Biochemist: Our minibinder covers a helix, the following loop and an adjoining strand on a DUF1330 domain-containing protein from an unclassified Bartonella.

The target is: MQDTSLIVENKLAYFVAEFWLNDLEPMQTYSSQVLATLIPFNGKLIVRNNQTVPLEGESLANAAIVILEFPSMQHAKNWYYSEAYQKIIPLRHKAGKTNAYLVEGLTLPSS

The starting binder is: NNKSYLSYELKQKVENIIQILEFAIEFQENPEDIEILKELLEIFKKYPDDIDKLIEELKRIKEEYEKKGILSDFAKMFIDFMLKVLEELRNQ

The two are predicted to dock like this:
């Protein structure tokens, strides 16, 4: 039996956020700066959209949806708590109500 | 071996930075910032595997725009983070 725990497939991680914006000027400043903060952590913008199609449950009407992808949960946490990102979070909070969370993705099975 | 790891990690950083620059250009409204971002994008596309040249060109652009007084805080933030990650990678 071989001890091969050193070859571990890292799961991607996602920052998922919902924004209900009342003031677009702080959000414009935040949006212009957040992309730069991703660079040290290999973050990718996957979704940025303020138009949703409601299907079931309580509506996300007027919510802007953002999804960012990171190489691992640790990269995502390091980004979120970084000085650069924490410095701009007040602009996002000033712009409106937000919900945000981190979640791990899946690893696709090999064929 | 360190050279194989550096080449792979550089490729990942360059691909990530190119994507970020493409979205930044799309979302930015200030024409001067768009022009700087396009110049940065061109540099990463031209030298995707030459870390020394990338660092050299980033420093040159930063210094030129600072001297002319046309480097915004926005563009400076992009360049400074790009330099930080590339210099850290080179020093591994």
């Amino acid at each position: 039996m071989q001890d091969t725990s050193l070859i571990v497939e890292n799961k991607l991680a996602y920052f998922v956020a919902e924004f209900w914006l009342n003031d677009l000027e702080p959000m414009q400043t935040y949006s212009s700066q957040v992309l730069a903060t991703l660079i040290p952590f290999n973050g990718k913008l996957i979704v940025r959209n303020n138009q949703t199609v409601p299907l079931e449950g309580e509506s996300l009407a007027n919510a802007a949806i953002v999804i960012l992808e990171f190489p691992s949960m640790q990269h995502a946490k390091n980004w979120y708590y970084s000085e650069a990102y924490q410095k701009i979070i007040p602009l996002r909070h000033k712009a409106g109500k937000t919900n945000a969370y981190l979640v791990e993705g899946l690893t696709l099975p090999s064929s | 071996n360190n050279k194989s790891y550096l080449s792979y990690e550089l490729k990942q950083k360059v691909e990530n930075i190119i994507q970020i620059l493409e979205f930044a250009i799309e979302f930015q409204e200030n024409p001067e910032d768009i022009e700087i971002l396009k110049e940065l994008l061109e540099i990463f596309k031209k030298y995707p595997d030459d870390i020394d040249k990338l660092i050299e060109e980033l420093k040159r652009i930063k210094e030129e725009y600072e001297k002319k007084g046309i480097l915004s805080d926005f563009a400076k933030m992009f360049i400074d983070f790009m330099l930080k990650v590339l210099e850290e990678l080179r020093n591994q």

How do they meet?

Structural biologist: Binder helices 1 and 4 lie against a hydrophobic patch formed by target L35, A36, I39, P40 and L45, bordered by polar S32, N42, K44 and R48. All the structures and outcomes here are computed, not measured.

Biochemist: Binder Q19 grazes target K44 and L45, and binder Q28 grazes target S32. Is Q19→R + Q28→E neutral for binding?

Structural biologist: No, it's predicted to be beneficial, and this becomes the working design. R19 rests against target K44 and hydrogen-bonds to the L45 backbone, while E28 hydrogen-bonds to target S32. Either substitution could be helping.

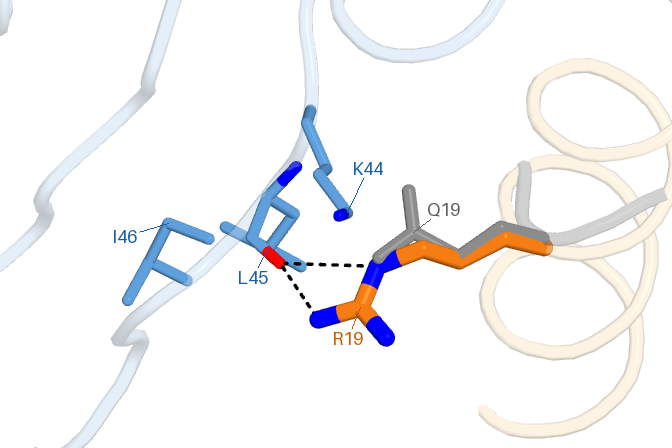
Q19→R near target K44, L45 and I46, with the old side chain gray, the new one orange and target residues blue. These views use one predicted model apiece and draw its polar contacts as dashes; some don't hold up in repeat predictions, and the text doesn't count them.

Biochemist: Binder A24 just reaches target L35, and K84 has no steady contact. Should I expect A24→Q + K84→E to change binding?

Structural biologist: Yes, for the worse in the prediction, so we drop this candidate. Q24 hydrogen-bonds to the backbone of target S32, but glutamine may fit poorly in alanine's space.

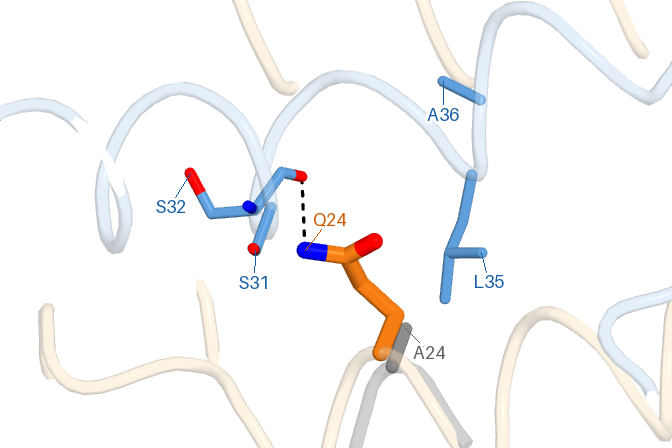
A24→Q beside target S31, S32, L35 and A36.

Biochemist: Binder K13 hydrogen-bonds to target N42. Suppose someone swaps in K13→R + K84→E, repeating that noncontacting substitution. Is it an upgrade?

Structural biologist: Yes, a predicted upgrade, and both join the working design. R13 hydrogen-bonds to the backbone of target I39 and leans on N42, which gains a hydrogen bond from binder N16. E84 only brushes target P40, so arginine's hold on the loop is the likelier cause, though it isn't isolated.

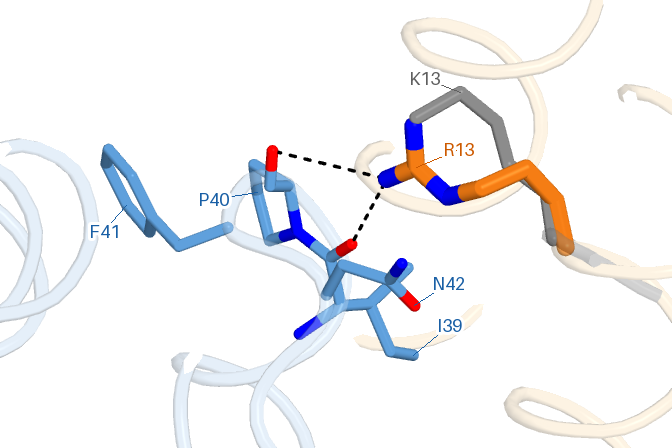
K13→R beside target I39, P40, F41 and N42.

Biochemist: Neither binder S4 nor E57 steadily touches the target. What's S4→E + E57→H likely to do?

Structural biologist: Likely nothing to computed binding, so the working design stands. The replacements make no steady contact either.

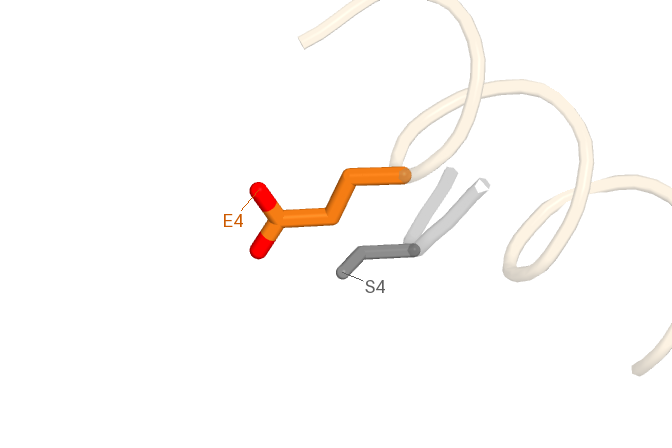
S4→E, with no target residue close enough to draw.

Biochemist: Binder R13 holds target I39 and N42, while A24 skims L35. Would you call R13→Y + A24→Q a stronger or weaker binder?

Structural biologist: Weaker, as modelled. Y13 meets target N42 but loses the backbone bond. Q24 again bonds to target S32, while binder E28 loses its bond there and F27 leaves target L35 and L45. Glutamine may be displacing its neighbors.

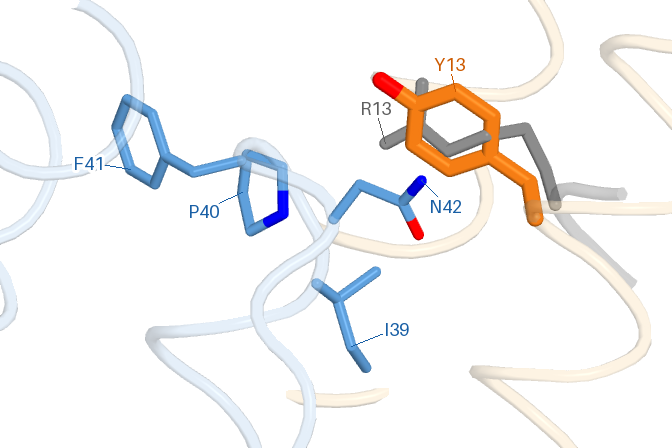
R13→Y near target I39, P40, F41 and N42.

Biochemist: Binder F23 rests on target L45, and F74 on target S32. With F23→V + F74→W, would the binder hold more firmly?

Structural biologist: No, less firmly, by prediction. V23 touches target L35 instead, and W74 shifts to target Q33. Valine may be too short to cover L45, although tryptophan's bulk could also matter.

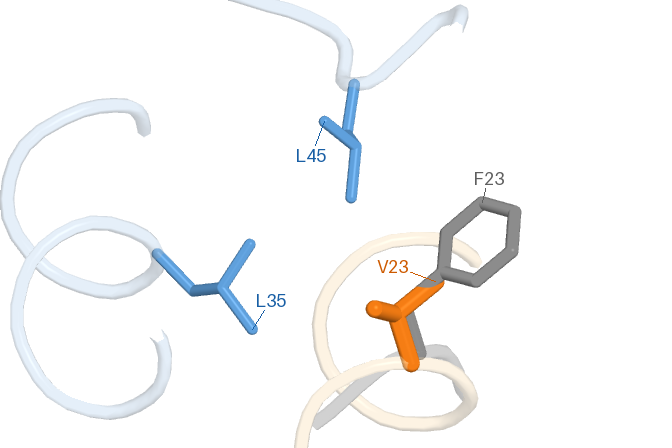
F23→V with target L35 and L45.

Biochemist: Binder F78 spans target L35, A36 and I39, and F23 covers L45. Is F23→M + F78→R neutral?

Structural biologist: No, it's predicted to be severely detrimental. M23 reaches target L35 and L45, but R78 retains only A36. Binder R19 also loses its backbone bond and sits near positive target K44. Putting a charge into the hydrophobic patch is probably the main cost.

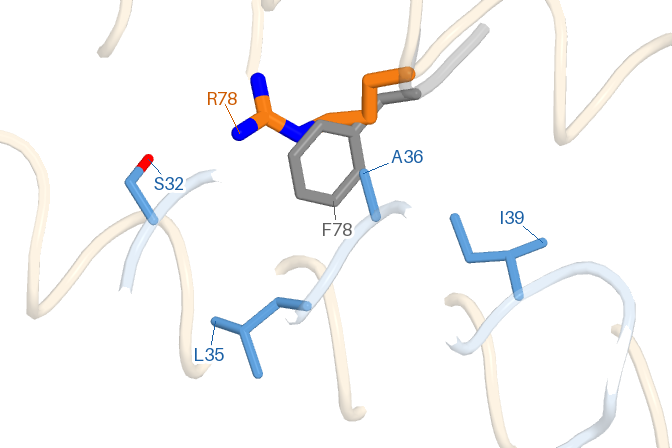
F78→R facing target S32, L35, A36 and I39.

Biochemist: Back at the binder rings touching target L45 and S32, should I expect F23→L + F74→M to leave binding intact?

Structural biologist: Intact, in the model, though we don't adopt it. L23 still covers target L45, and M74 touches target S32 and Q33. Neither position seems to require an aromatic ring.

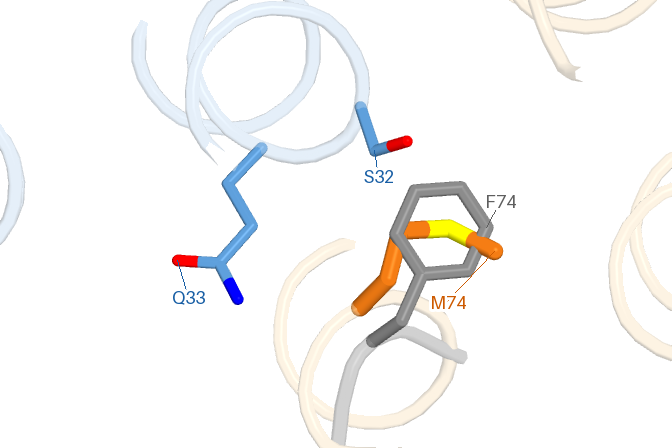
F74→M beside target S32 and Q33.

Biochemist: Binder I20 nestles among target L35, L38 and I39, and E28 bonds to S32. Would swapping in I20→S + E28→I be an upgrade?

Structural biologist: No, a predicted downgrade. S20 scarcely reaches target L35, and I28 touches S32 without a hydrogen bond. Lost hydrophobic packing and the lost polar contact may both contribute.

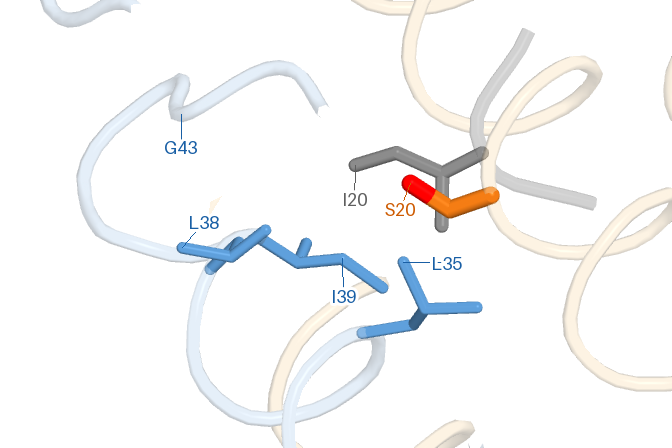
I20→S near target L35, L38, I39 and G43.

Biochemist: With binder I20 in that same cluster and F23 on target L45, what's I20→M + F23→W likely to do?

Structural biologist: Likely diminish binding, the prediction says. W23 keeps target L45, but M20 trades target L38 and I39 for K44 and L45. Branched isoleucine may fit against the target helix better than a long, flexible chain.

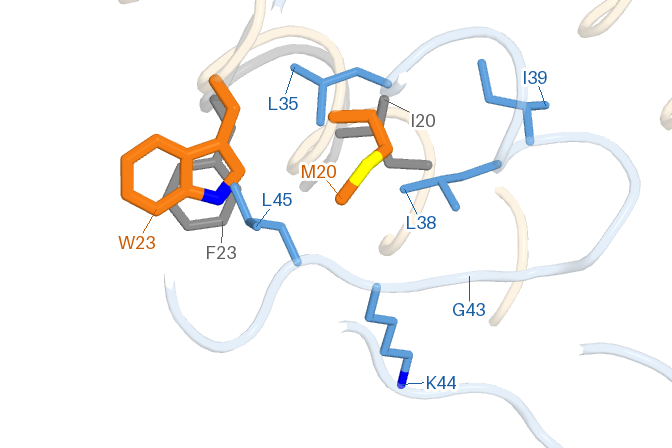
I20→M + F23→W with target L35, L38, I39, K44 and L45.

Biochemist: Binder N16 bonds to target N42 and the G43 backbone, while F27 lies against target L35, L45 and R48. Is N16→K + F27→R stronger or weaker?

Structural biologist: Much weaker, as computed. K16 still bonds to target N42, but R27 loses the ring's packing and puts a positive charge near target R48. Repulsion and an uncovered hydrophobic surface are plausible reasons.

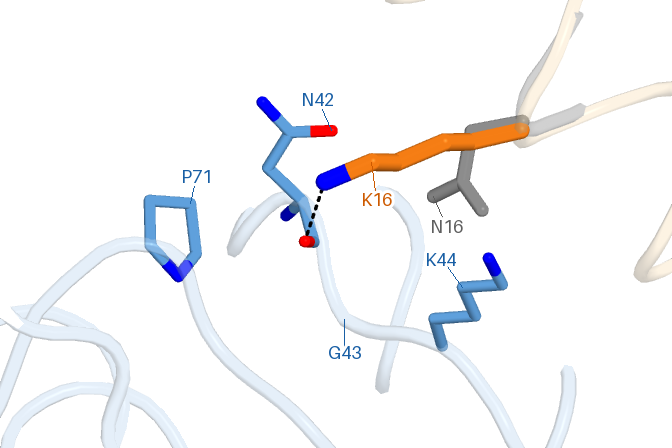
N16→K near target N42, G43, K44 and P71.

Biochemist: Binder F81 touches target A36, T37, I39, P40 and A84, and N16 bonds to the target loop. Would N16→S + F81→I hold on more firmly?

Structural biologist: No, the modelled hold is looser. S16 has no steady contact, and I81 misses target T37 and A84. Binder M77 and M82 lose packing too, suggesting that the ring helps seat helix 4.

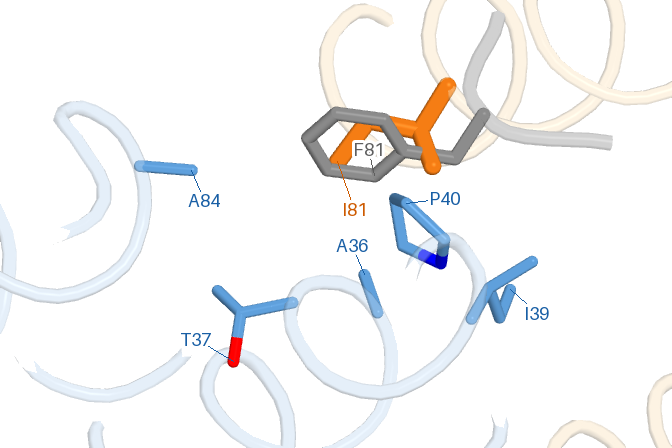
F81→I facing target A36, T37, I39, P40 and A84.

Biochemist: Given binder F81's broad footprint and A24's light touch on target L35, is A24→I + F81→E neutral?

Structural biologist: No, the predicted loss is large. I24 gains packing against target S32 and L35, but E81 keeps only P40, and binder F27 leaves target L35 and L45. A carboxylate probably suits this nonpolar surface poorly, and enlarging position 24 may again disturb F27.

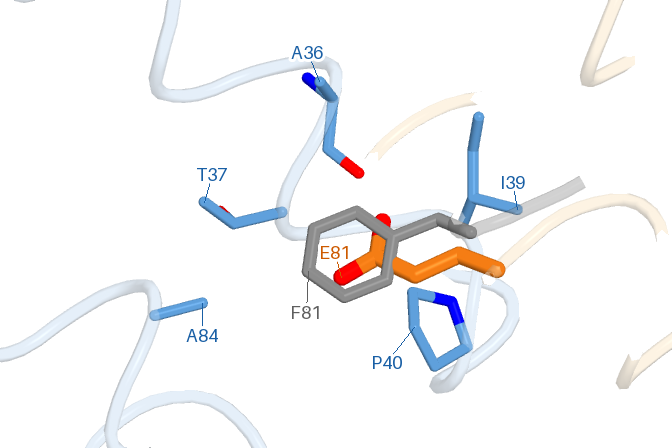
F81→E beside target A36, T37, I39, P40 and A84.

Biochemist: Binder R19 bonds to the target's L45 backbone, and I20 contacts L35, L38 and I39. Should I expect R19→W + I20→Y to change binding?

Structural biologist: Yes, it's predicted to get far worse. No reliable bound arrangement emerges, so I can't describe new contacts. Two bulky neighbors may simply not fit.

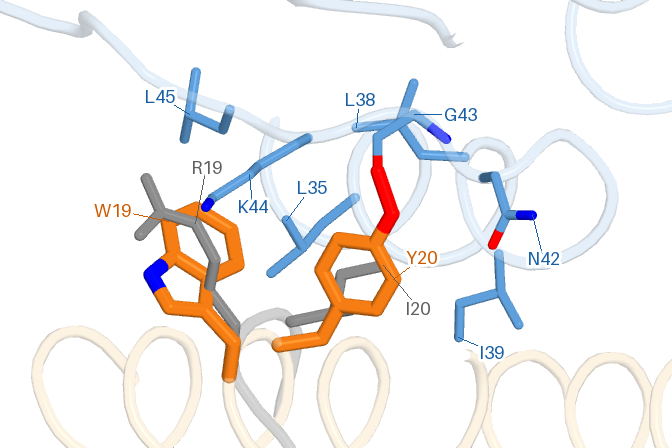
R19→W + I20→Y with target L35, L38, I39, K44 and L45.

Biochemist: Binder F78 covers target L35, A36 and I39, and V85 also meets I39. Suppose we swap in F78→M + V85→M. An upgrade?

Structural biologist: No, a computed downgrade. M78 retains only target A36, and M85 finds no steady partner. Hydrophobicity alone seems insufficient without the matching shape.

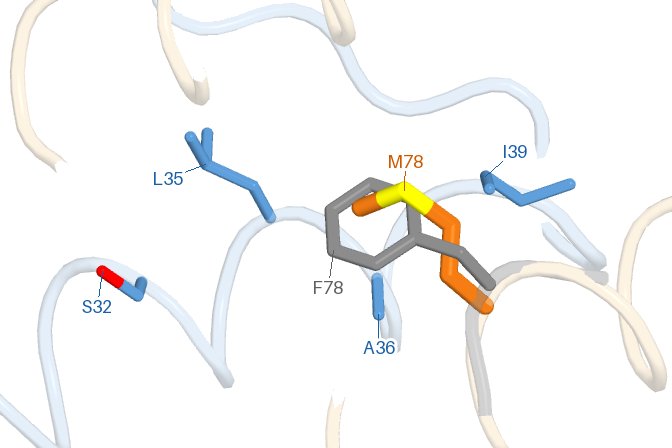
F78→M near target S32, L35, A36 and I39.

Biochemist: Binder R13 bonds to the backbone of target I39, and I20 sits against L35, L38 and I39. What's R13→K + I20→M likely to do?

Structural biologist: Sharply diminish predicted binding. K13 bonds to target N42, binder N16 loses its bond there, and M20 again shifts toward target K44 and L45. Both substituted positions let go of I39, which may explain the size of the drop.

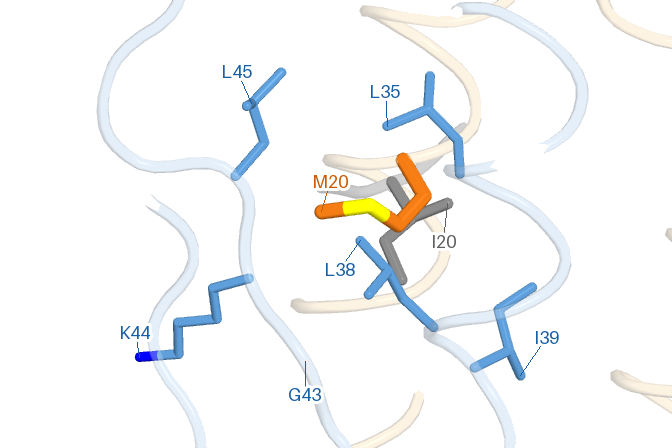
I20→M among target L35, L38, I39, K44 and L45.

Biochemist: Binder M77 rests on target A36, and R13 engages I39 and N42. Would R13→Q + M77→S be stronger or weaker?

Structural biologist: Weaker, in the prediction. Q13 bonds to target N42 instead of I39, binder N16 loses its N42 bond, and S77 hardly reaches target A36. Both replacements may be too short.

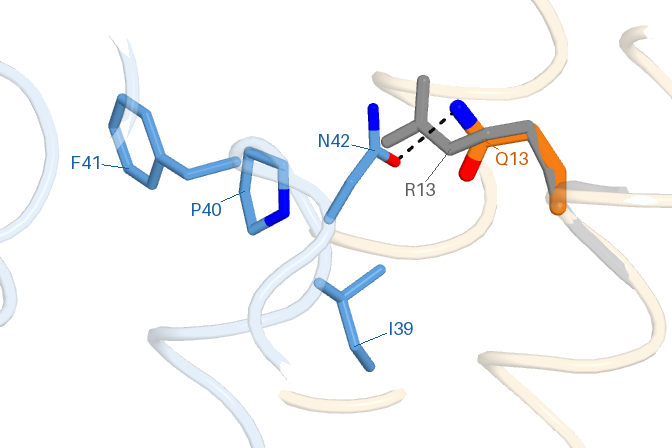
R13→Q beside target I39, P40, F41 and N42.

Biochemist: Binder E29 touches target Q28, and F81 spans target A36, T37, I39, P40 and A84. Would E29→S + F81→W grip more firmly?

Structural biologist: No, far less firmly, as modelled. S29 only grazes target Q28, and W81 loses target A36 and T37. The larger ring may seat badly, though these contacts don't fully explain so large a loss.

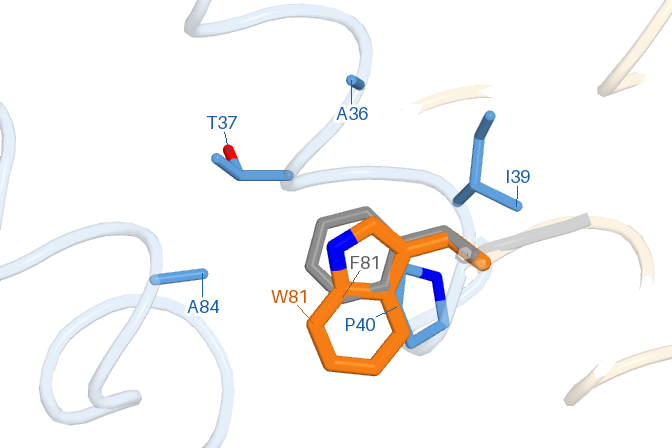
F81→W with target A36, T37, I39, P40 and A84.

Biochemist: Binder N16 bonds to target N42 and G43, and F74 rests on S32. Is N16→D + F74→A neutral?

Structural biologist: Yes, about neutral by prediction, so the working design stays. A74 still touches target S32, but D16 merely brushes K44, and binder I17 and R19 lose contacts too. A new hydrogen bond from binder E29 to target Q28 may compensate, or the lost contacts may matter little.

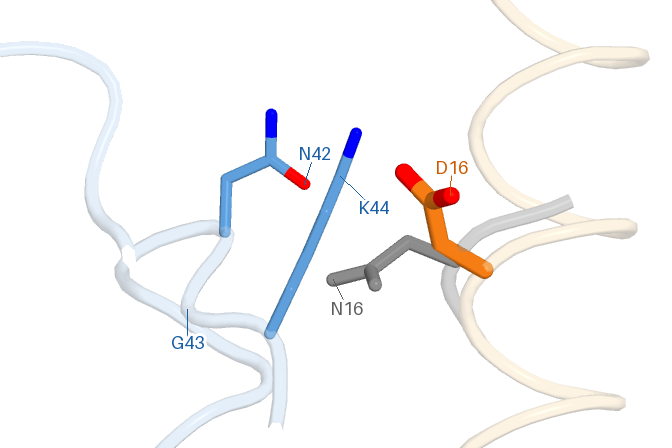
N16→D near target N42, G43 and K44.

Biochemist: Which design comes out best overall?

Structural biologist: The one carrying K13→R + Q19→R + Q28→E + K84→E. It's predicted to bind better than the start, with a confidently modelled interface.

Its sequence is: NNKSYLSYELKQRVENIIRILEFAIEFEENPEDIEILKELLEIFKKYPDDIDKLIEELKRIKEEYEKKGILSDFAKMFIDFMLEVLEELRNQ

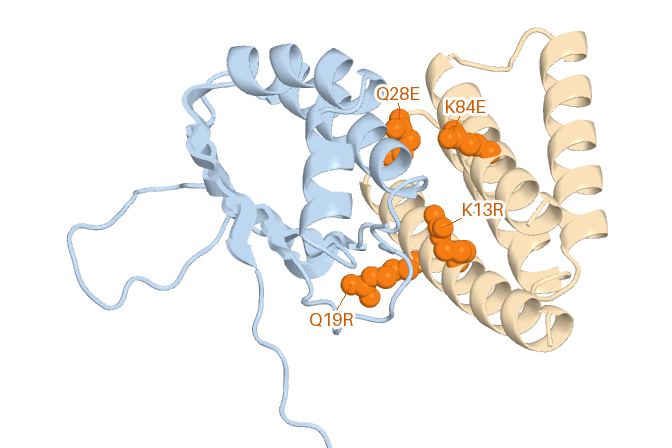
The final complex, with the target pale blue, the binder pale orange and side chains that differ from the start as orange spheres.

Biochemist: So what does this target want from a binder?

Structural biologist: The predictions favor a closely fitted hydrophobic center: binder I20, F27, F78 and F81 over target L35, A36, I39, P40 and L45, supported by binder M77 and V85. Around it, they favor arginines at binder positions 13 and 19, reaching the target backbone, and glutamate at 28, facing target S32. Binder position 23 accepts phenylalanine or leucine, and 74 tolerates methionine or alanine, the latter alongside aspartate at 16.

Because the substitutions come in pairs, individual preferences remain inferences. Still, the predictions argue against enlarging binder A24, resizing I20 or F81, and especially against putting a charge in place of F27, F78 or F81.